# Reshaping a minibinder for a bacterial CENP-V/GFA domain protein

The binder covers a stretch of strands and loops on a bacterial CENP-V/GFA domain-containing protein, where hydrophobic side chains lie among polar groups. The 76-residue design meets this surface with its N-terminal loop and its first and third helices.

Target sequence: MGLTGGCQCGAIRYEVEGDPLTHALCHCIDCRRSAGAPMVAWTMFPTEAIRITGAPTTYASSTHGRRMFCSTCGTGLFYTNDQNLPGITDIQSATFDDPDAVPAQAHVQTADRIGWMENAHELPSFERYPPQD

Starting binder: IHFPEDEENLSPWQRLFKKIVRLITRMIRENTATEKDYEEMMQEIKEFAKKHGMSDTFLTNMLRAGKKKAKRKRAQ

Structure prediction before any mutation:
């Protein structure tokens, strides 16, 4: 069974065949700013394993880097780099319909990690809003 | 995953990662990679991990996943 997902508004959908090559949590500054988030989860696939419905907008984030997103709702979806990652498309795995289907394997670029993220799992946590039963 | 685009600025780990990606793409798209190429890359990953005192599982699992995808594509 393939993985599916898409942007918040539904204008862009994708289906991917098979499991990803890797699943990593990237803490680099570019990813953080691009998504407006403390880190971004990426699943790598061969580009031909991905079928896309809709037309994502491309931002040239570097000479070879391309970030693809939905211009209607702003959701970041894909990243390619034909120099560093030939034949590969990264999918932001938080946009999967079932993001628990494939577990993350590693943190990368922790040299740029926001300091308070190192121990984020130790912060007080509430299933909804505290304190409620 | 973001890397510097200039080769001189890549870490040894990033250089290895790019080599793995290139081999996987060759296995899937070009069918020009051999079992010897795969075995040599697997050995290179394990030697790198041993040299730097780290686990090899992230990169070895990545390479295995690539081979599995290449085998499935050829069977179609």
């Amino acid at each position: 069974m393939g993985l599916t997902g898409g942007c918040q508004c539904g204008a862009i959908r994708y289906e991917v065949e098979g499991d990803p090559l890797t699943h990593a949590l990237c803490h680099c500054i570019d990813c953080r700013r691009s998504a407006g988030a403390p880190m971004v989860a990426w699943t790598m696939f061969p580009t031909e394993a991905i079928r896309i419905t809709g037309a994502p907008t491309t931002y040239a984030s570097s000479t070879h880097g391309r970030r693809m997103f939905c211009s209607t709702c702003g959701t970041g979806l894909f990243y390619t780099n034909d120099q560093n990652l030939p034949g590969i498309t990264d999918i932001q795995s938080a946009t999967f319909d079932d993001p628990d289907a494939v577990p993350a394997q590693a943190h990368v670029q922790t040299a740029d990690r926001i300091g308070w993220m190192e121990n984020a799992h130790e912060l007080p946590s509430f299933e909804r809003y505290p304190p409620q039963d | 995953i973001h890397f510097p685009e200039d080769e001189e600025n890549l870490s040894p780990w990033q250089r290895l990662f790019k080599k793995i990606v290139r081999l996987i793409t060759r296995m899937i798209r070009e069918n020009t990679a051999t079992e010897k190429d795969y075995e040599e890359m697997m050995q290179e990953i394990k030697e790198f991990a041993k040299k730097h005192g780290m686990s090899d599982t992230f990169l070895t699992n990545m390479l295995r996943a690539g081979k599995k995808k290449a085998k499935r594509k050829r069977a179609q």

All structures and binding outcomes here are computer predictions rather than measurements. Each step makes swaps in the incumbent, the best binder so far, which is replaced only when a variant ranks higher.

## Step 1: I24→Y, R29→Q, K73→R

Binder I24 rests on target L21, while R29 and K73 both form salt bridges with target E48. The variant ranks far lower, with no reliable placement on the target. Tyrosine may crowd L21, and glutamine cannot keep a salt bridge, but neither explanation can be checked structurally.

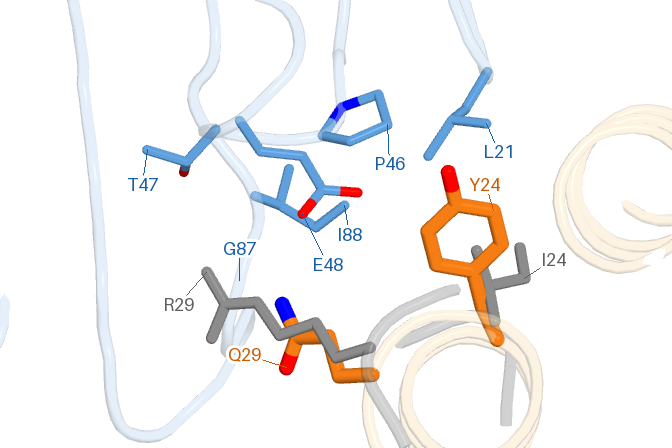
R29→Q and I24→Y near target L21, P46 and E48, with old side chains gray, new ones orange and target residues blue. Throughout, dashed lines are the polar contacts of just the one model drawn; some don't hold up in repeat predictions, and the text doesn't count them.

## Step 2: H2→R, R22→Y, F58→M

Binder H2 lies against target C28, C31 and Y79 and hydrogen-bonds to R67. R22 grazes target P86, and F58 covers target T22, A24, Q105 and A106. The result is a much poorer predicted binder. R2 brings positive charge close to target R67, M58 retains only target Q105, and Y22 finds no lasting partner. Repulsion and lost packing probably both contribute.

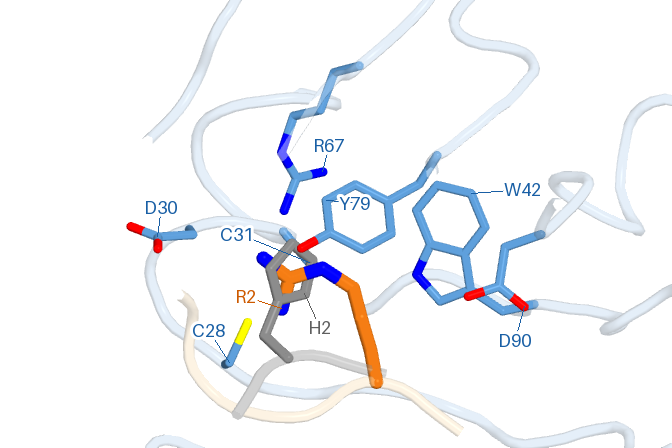
H2→R among target C31, R67 and Y79.

## Step 3: Q14→E, F17→K

Binder Q14 brushes target Q109, and F17 sits on target M44 and L85. This pair underperforms in silico. E14 gains a hydrogen bond to target Q109, but K17 reaches only M44, and the N-terminal loop loses hydrogen bonds. A charged lysine likely suits this greasy patch poorly.

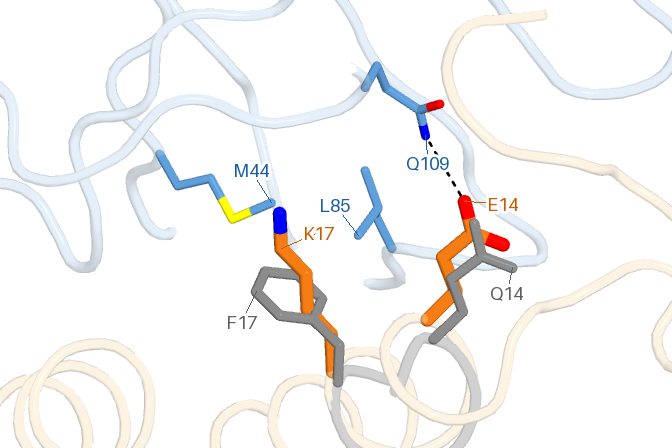
F17→K and Q14→E beside target M44, L85 and Q109.

## Step 4: F3→M, I28→V

Binder F3 contacts target N84 through both side chain and backbone, while I28 leans on target P46. The ranking is essentially unchanged. Both replacements keep those contacts, suggesting that other hydrophobic side chains can serve here.

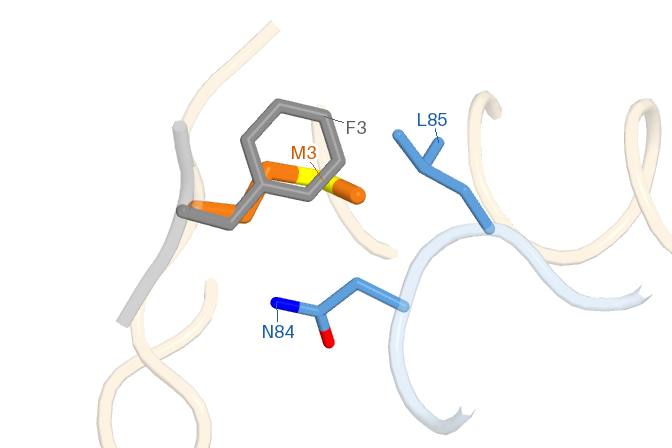
F3→M beside target N84 and L85.

## Step 5: H2→S, R29→K

These swaps replace the histidine bonded to target R67 and the arginine paired with target E48. By the model, the variant is about as likely to bind. S2 only skims the surface and K29 has no persistent contact, so neither original interaction appears essential.

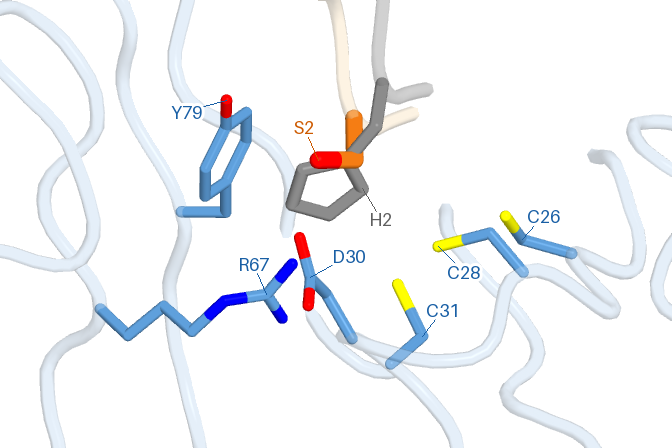
H2→S near target C28, R67 and Y79.

## Step 6: P4→Y, T25→V

The backbone of binder P4 hydrogen-bonds to target N84, and T25 bonds to the backbone of target P86. The variant ranks level with the incumbent. Y4 reaches target C28 and D112, while V25 loses threonine's hydrogen bond. Gains and losses may cancel.

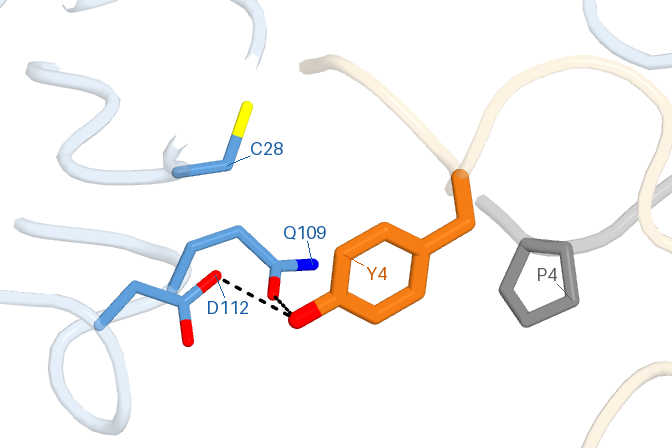
P4→Y near target C28, Q109 and D112.

## Step 7: V21→I, M62→W

Binder V21 nestles against target L85 and P86, and M62 against target T22. The model finds this variant far less likely to bind and cannot place it with confidence. Both side chains grow, tryptophan considerably, so crowding is plausible, though either could be responsible.

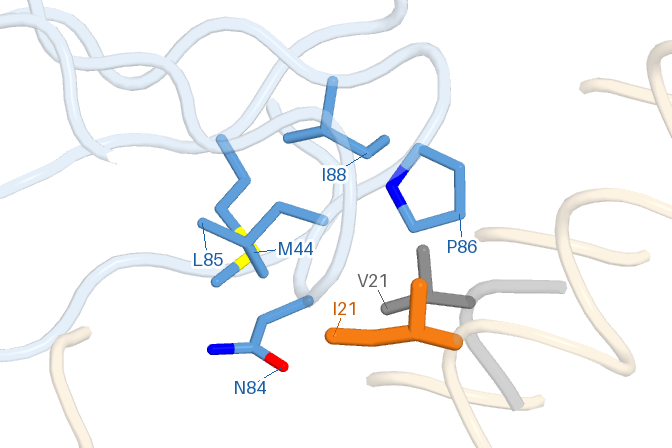
V21→I near target L85, P86 and I88.

## Step 8: I1→V, H2→Y, T25→N

Binder I1 touches target V108 and bonds through its backbone to D90. H2 sits by target C28, C31, R67 and Y79, and T25 bonds to target P86. The variant outperforms the incumbent in silico, and all three swaps carry forward.

V1 now packs against target W42 and D90, Y2 only grazes target Y79 and Q109, and N25 preserves the bond to P86. Elsewhere, binder R29 adds contacts with target G87, and M62 reaches target L21. The benefit may come from better overall seating, and no single swap can claim it.

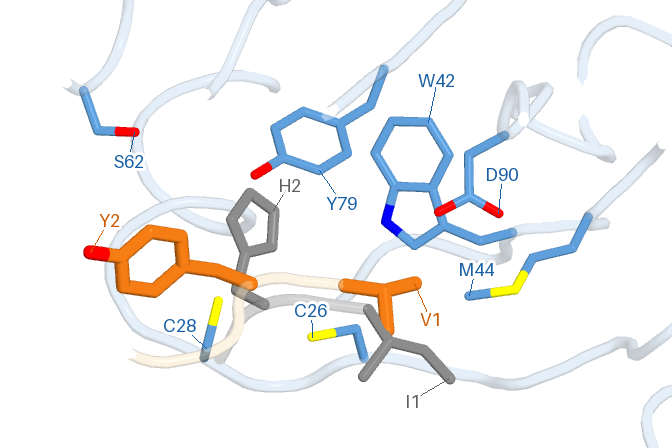
H2→Y and I1→V near target W42, Y79 and D90.

## Step 9: M54→E, K69→Y

Binder M54 has no lasting target contact. K69 lies across target L21 and P46 and hydrogen-bonds to the backbone of target E17 and D19. The variant is a better predicted binder and becomes the incumbent, with both swaps retained.

Y69 keeps those interactions and adds target G18 and A49, as its ring offers a broad packing face with a polar tip. Binder Y2 also settles onto target W42, M44 and V108. The added packing is a likely explanation, although E54, still without a partner, could help indirectly.

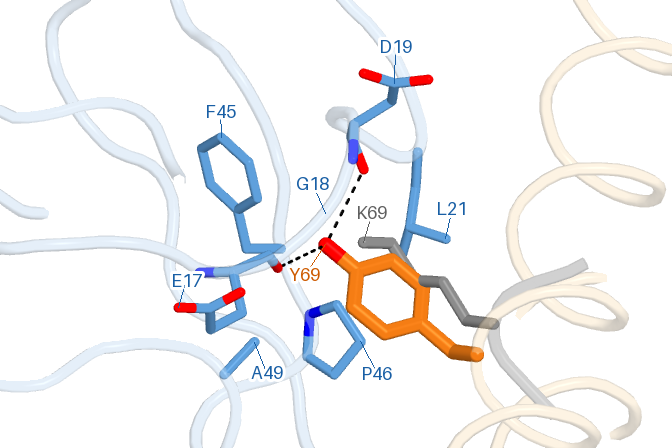
K69→Y among target E17, D19, L21, P46 and A49.

## Step 10: Y2→H, F3→Q

Binder Y2 now covers target A24, W42, M44 and V108, and F3 lies on target N84 and L85. Predicted binding hardly moves. Both replacements give up that packing, with H2 shifting to target C28, but their backbone bonds to target Q109 and N84 survive. The loop seems to accommodate different side chains.

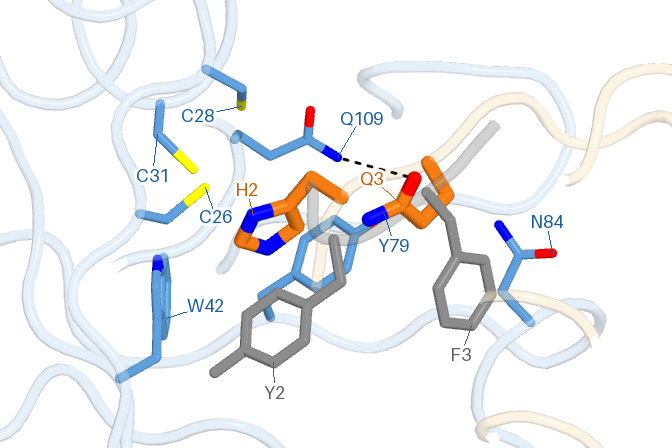
Y2→H and F3→Q near target C28, W42, N84 and Q109.

## Step 11: V1→A, F17→Y

Binder V1 rests on target Y79, and F17 on target T22 and M44. This combination ranks lower. A1 retains its contact, and Y17 adds a hydrogen bond to target T22 and packing on L85. However, binder F3 loses its bond to target N84, and E5 its contacts with target H64, which may outweigh those gains.

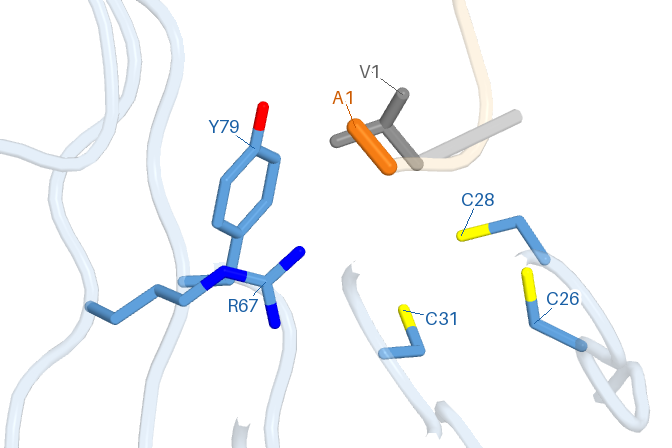
V1→A near target C28, C31 and Y79.

## Step 12: Y2→F, F17→Y

A hydroxyl leaves the ring on target A24, W42, M44 and V108, and another joins the ring on target T22 and M44. The variant is less likely to bind, by the model. F2 packs only against V108, while Y17 again bonds to T22. F17→Y is common to this setback and the previous one, hinting that its hydroxyl is unwelcome, though it is not tested alone.

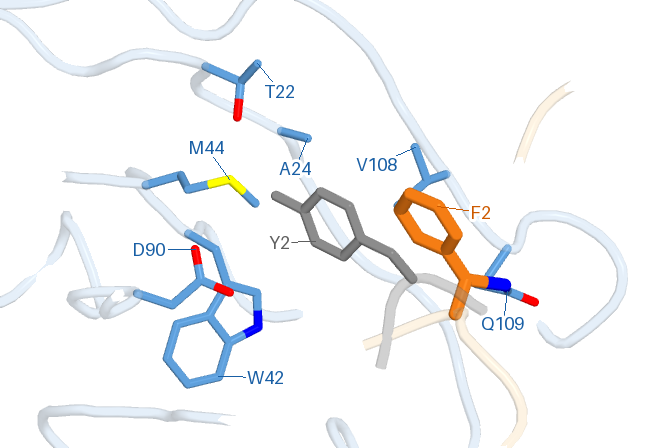
Y2→F near target W42, M44 and V108.

## Step 13: V1→G, E5→S, Y69→F

Binder V1 touches target Y79. E5 hydrogen-bonds to target S62, N81 and the backbone of H64 and G65, while Y69 bonds to the backbone of target E17 and D19. In silico, the variant matches the incumbent. G1 bonds to target Q109, and F69 keeps broad packing without the hydrogen bonds. S5 abandons its network, but binder D6 picks up target S62 and T63, perhaps compensating.

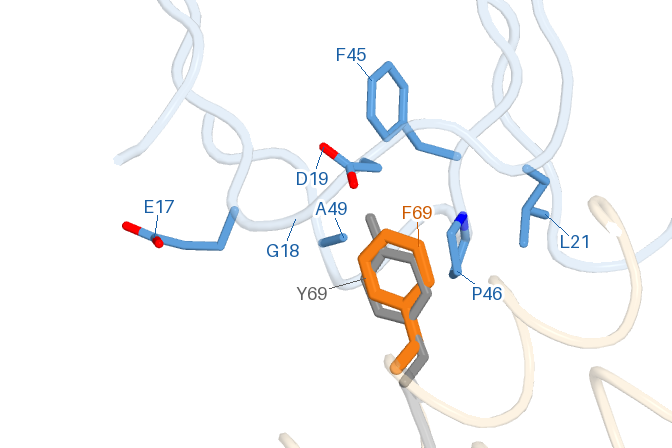
Y69→F among target G18, L21, P46 and A49.

## Step 14: V1→G, E5→G, Y69→F

The same contacts around target Y79, S62 and D19 are in play, now with no side chain at binder position 5. Again the ranking holds steady. G5 bonds to target N81 through its backbone, and binder D6 once more engages target S62 and T63. Serine evidently adds little over glycine here.

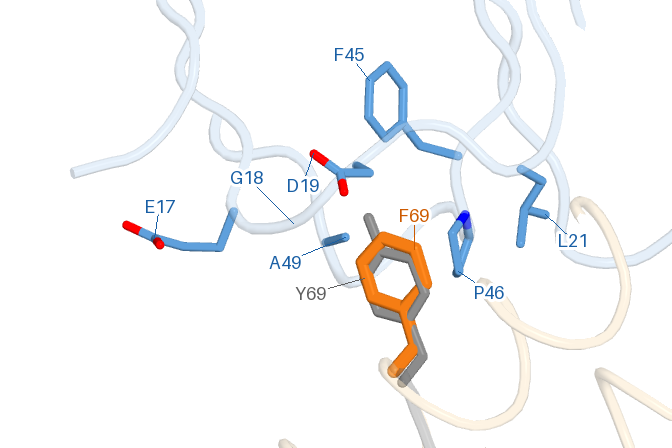
Y69→F near target D19, L21 and P46.

## Step 15: M62→R, Y69→R

Binder M62 packs against target L21 and T22, and Y69 spans target G18, L21, P46 and A49. The variant underperforms severely in silico, leaving no trustworthy bound structure. Two bulky, charged groups near hydrophobic L21 may be too costly to bury.

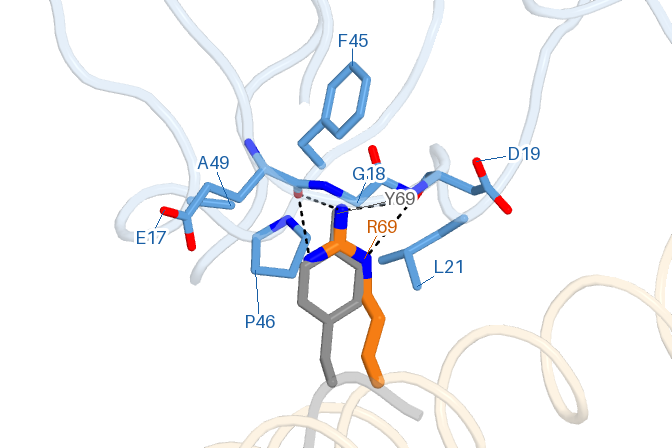
Y69→R near target E17, L21 and P46.

## Step 16: E5→H, N25→A, R29→K

Binder E5 holds the network around target S62, and N25 bonds to target P86. R29 engages target E48 and G87. The variant is an equally good predicted binder, although all three replacements make only glancing contact. Binder V1 gains target C31, W42 and R67, but the lost polar interactions may simply be worth little, since water can replace them.

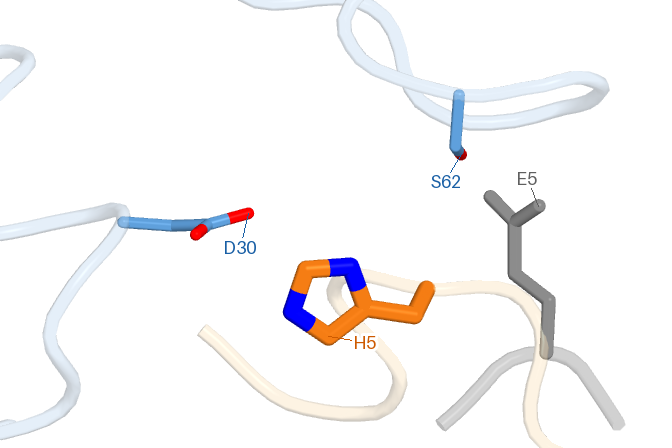
E5→H near target D30 and S62, with the old binder laid onto the new pose.

## Step 17: I24→L, N25→V

Binder I24 now only brushes target L21, and N25 bonds to the backbone of target P86. These swaps leave the ranking about where it was. L24 packs against L21 and V25 against P86, while binder R29 loses target G87. Modest hydrophobic contact seems a fair exchange for hydrogen bonds here.

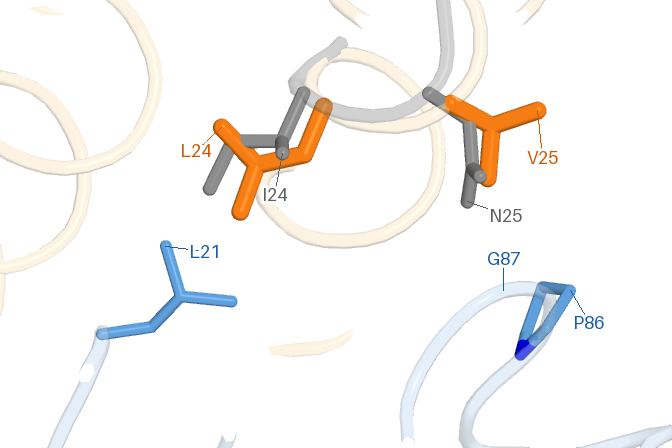
N25→V and I24→L beside target L21, P86 and G87.

## Step 18: Y2→V, E5→Q, Y69→R

Binder Y2 covers the patch around target W42, E5 bonds around target S62, and Y69 stretches from target E17 to A49. The model sees about the same likelihood of binding. V2 retains target M44, and Q5 turns to target D30. R69 keeps the bonds to target E17 and D19 and packs on G18 and P46. Since arginine is tolerated here, M62→R becomes the likelier cause of the drop in step 15.

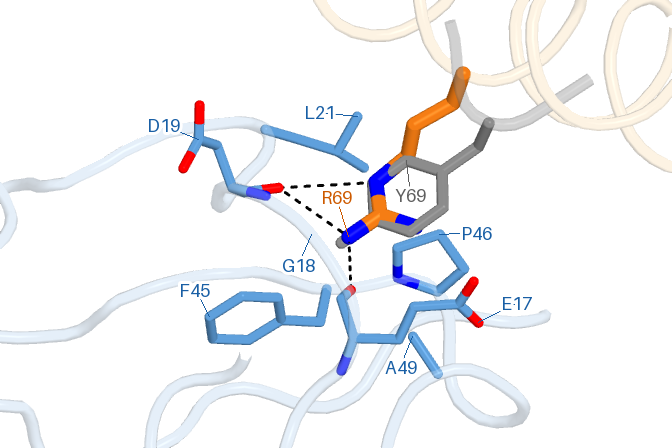
Y69→R beside target E17, G18, D19 and P46.

## Step 19: E5→I, Y69→F

Both swaps remove hydrogen-bonding groups, from E5 near target S62 and N81 and from Y69 near target E17 and D19. The variant performs on a par with the incumbent in silico. I5 has no lasting contact, while F69 packs against target E17, P46, E48 and A49. Again, those bonds look dispensable.

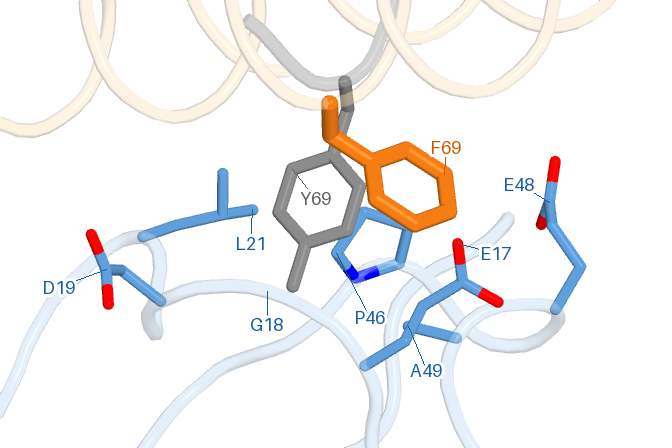
Y69→F among target E17, P46, E48 and A49.

## What the target asks of a binder

The best design comes from step 9 and carries I1→V, H2→Y, T25→N, M54→E and K69→Y. It ranks higher than the start, and its interface is predicted with confidence.

Final binder: VYFPEDEENLSPWQRLFKKIVRLINRMIRENTATEKDYEEMMQEIKEFAKKHGESDTFLTNMLRAGKKYAKRKRAQ

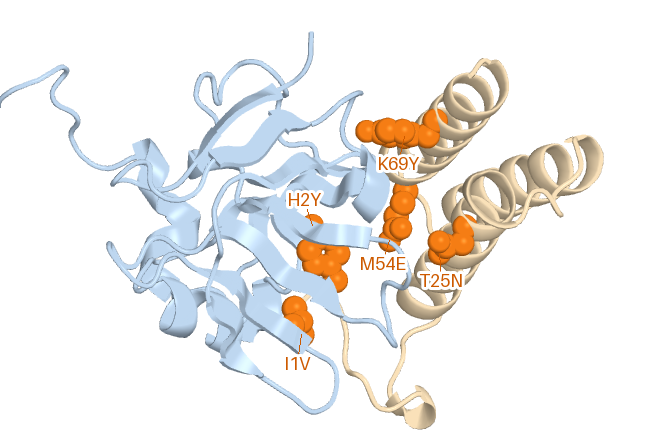
The final complex, with the target pale blue, the binder pale orange and side chains that differ from the start as orange spheres.

The predictions favor a well-fitted hydrophobic center: binder F17 on target T22 and M44, V21 on target L85, P86 and I88, F58 on target T22, A24, Q105 and A106, and M62 on target L21 and T22. Every variant that alters one of these four ranks lower, though always alongside other swaps.

Binder position 69 suits a large side chain that reaches target P46, with tyrosine in the best design and phenylalanine or arginine tolerated. Positions 24 and 28 accept modest aliphatic residues. The N-terminal loop is adaptable, and the polar contacts of E5, N25 and R29 appear replaceable.

The predictions argue against charge at binder positions 17 and 62, a hydroxyl at 17, a smaller side chain at 58, extra bulk at 21, 24 or 62, and positive charge at position 2 beside target R67.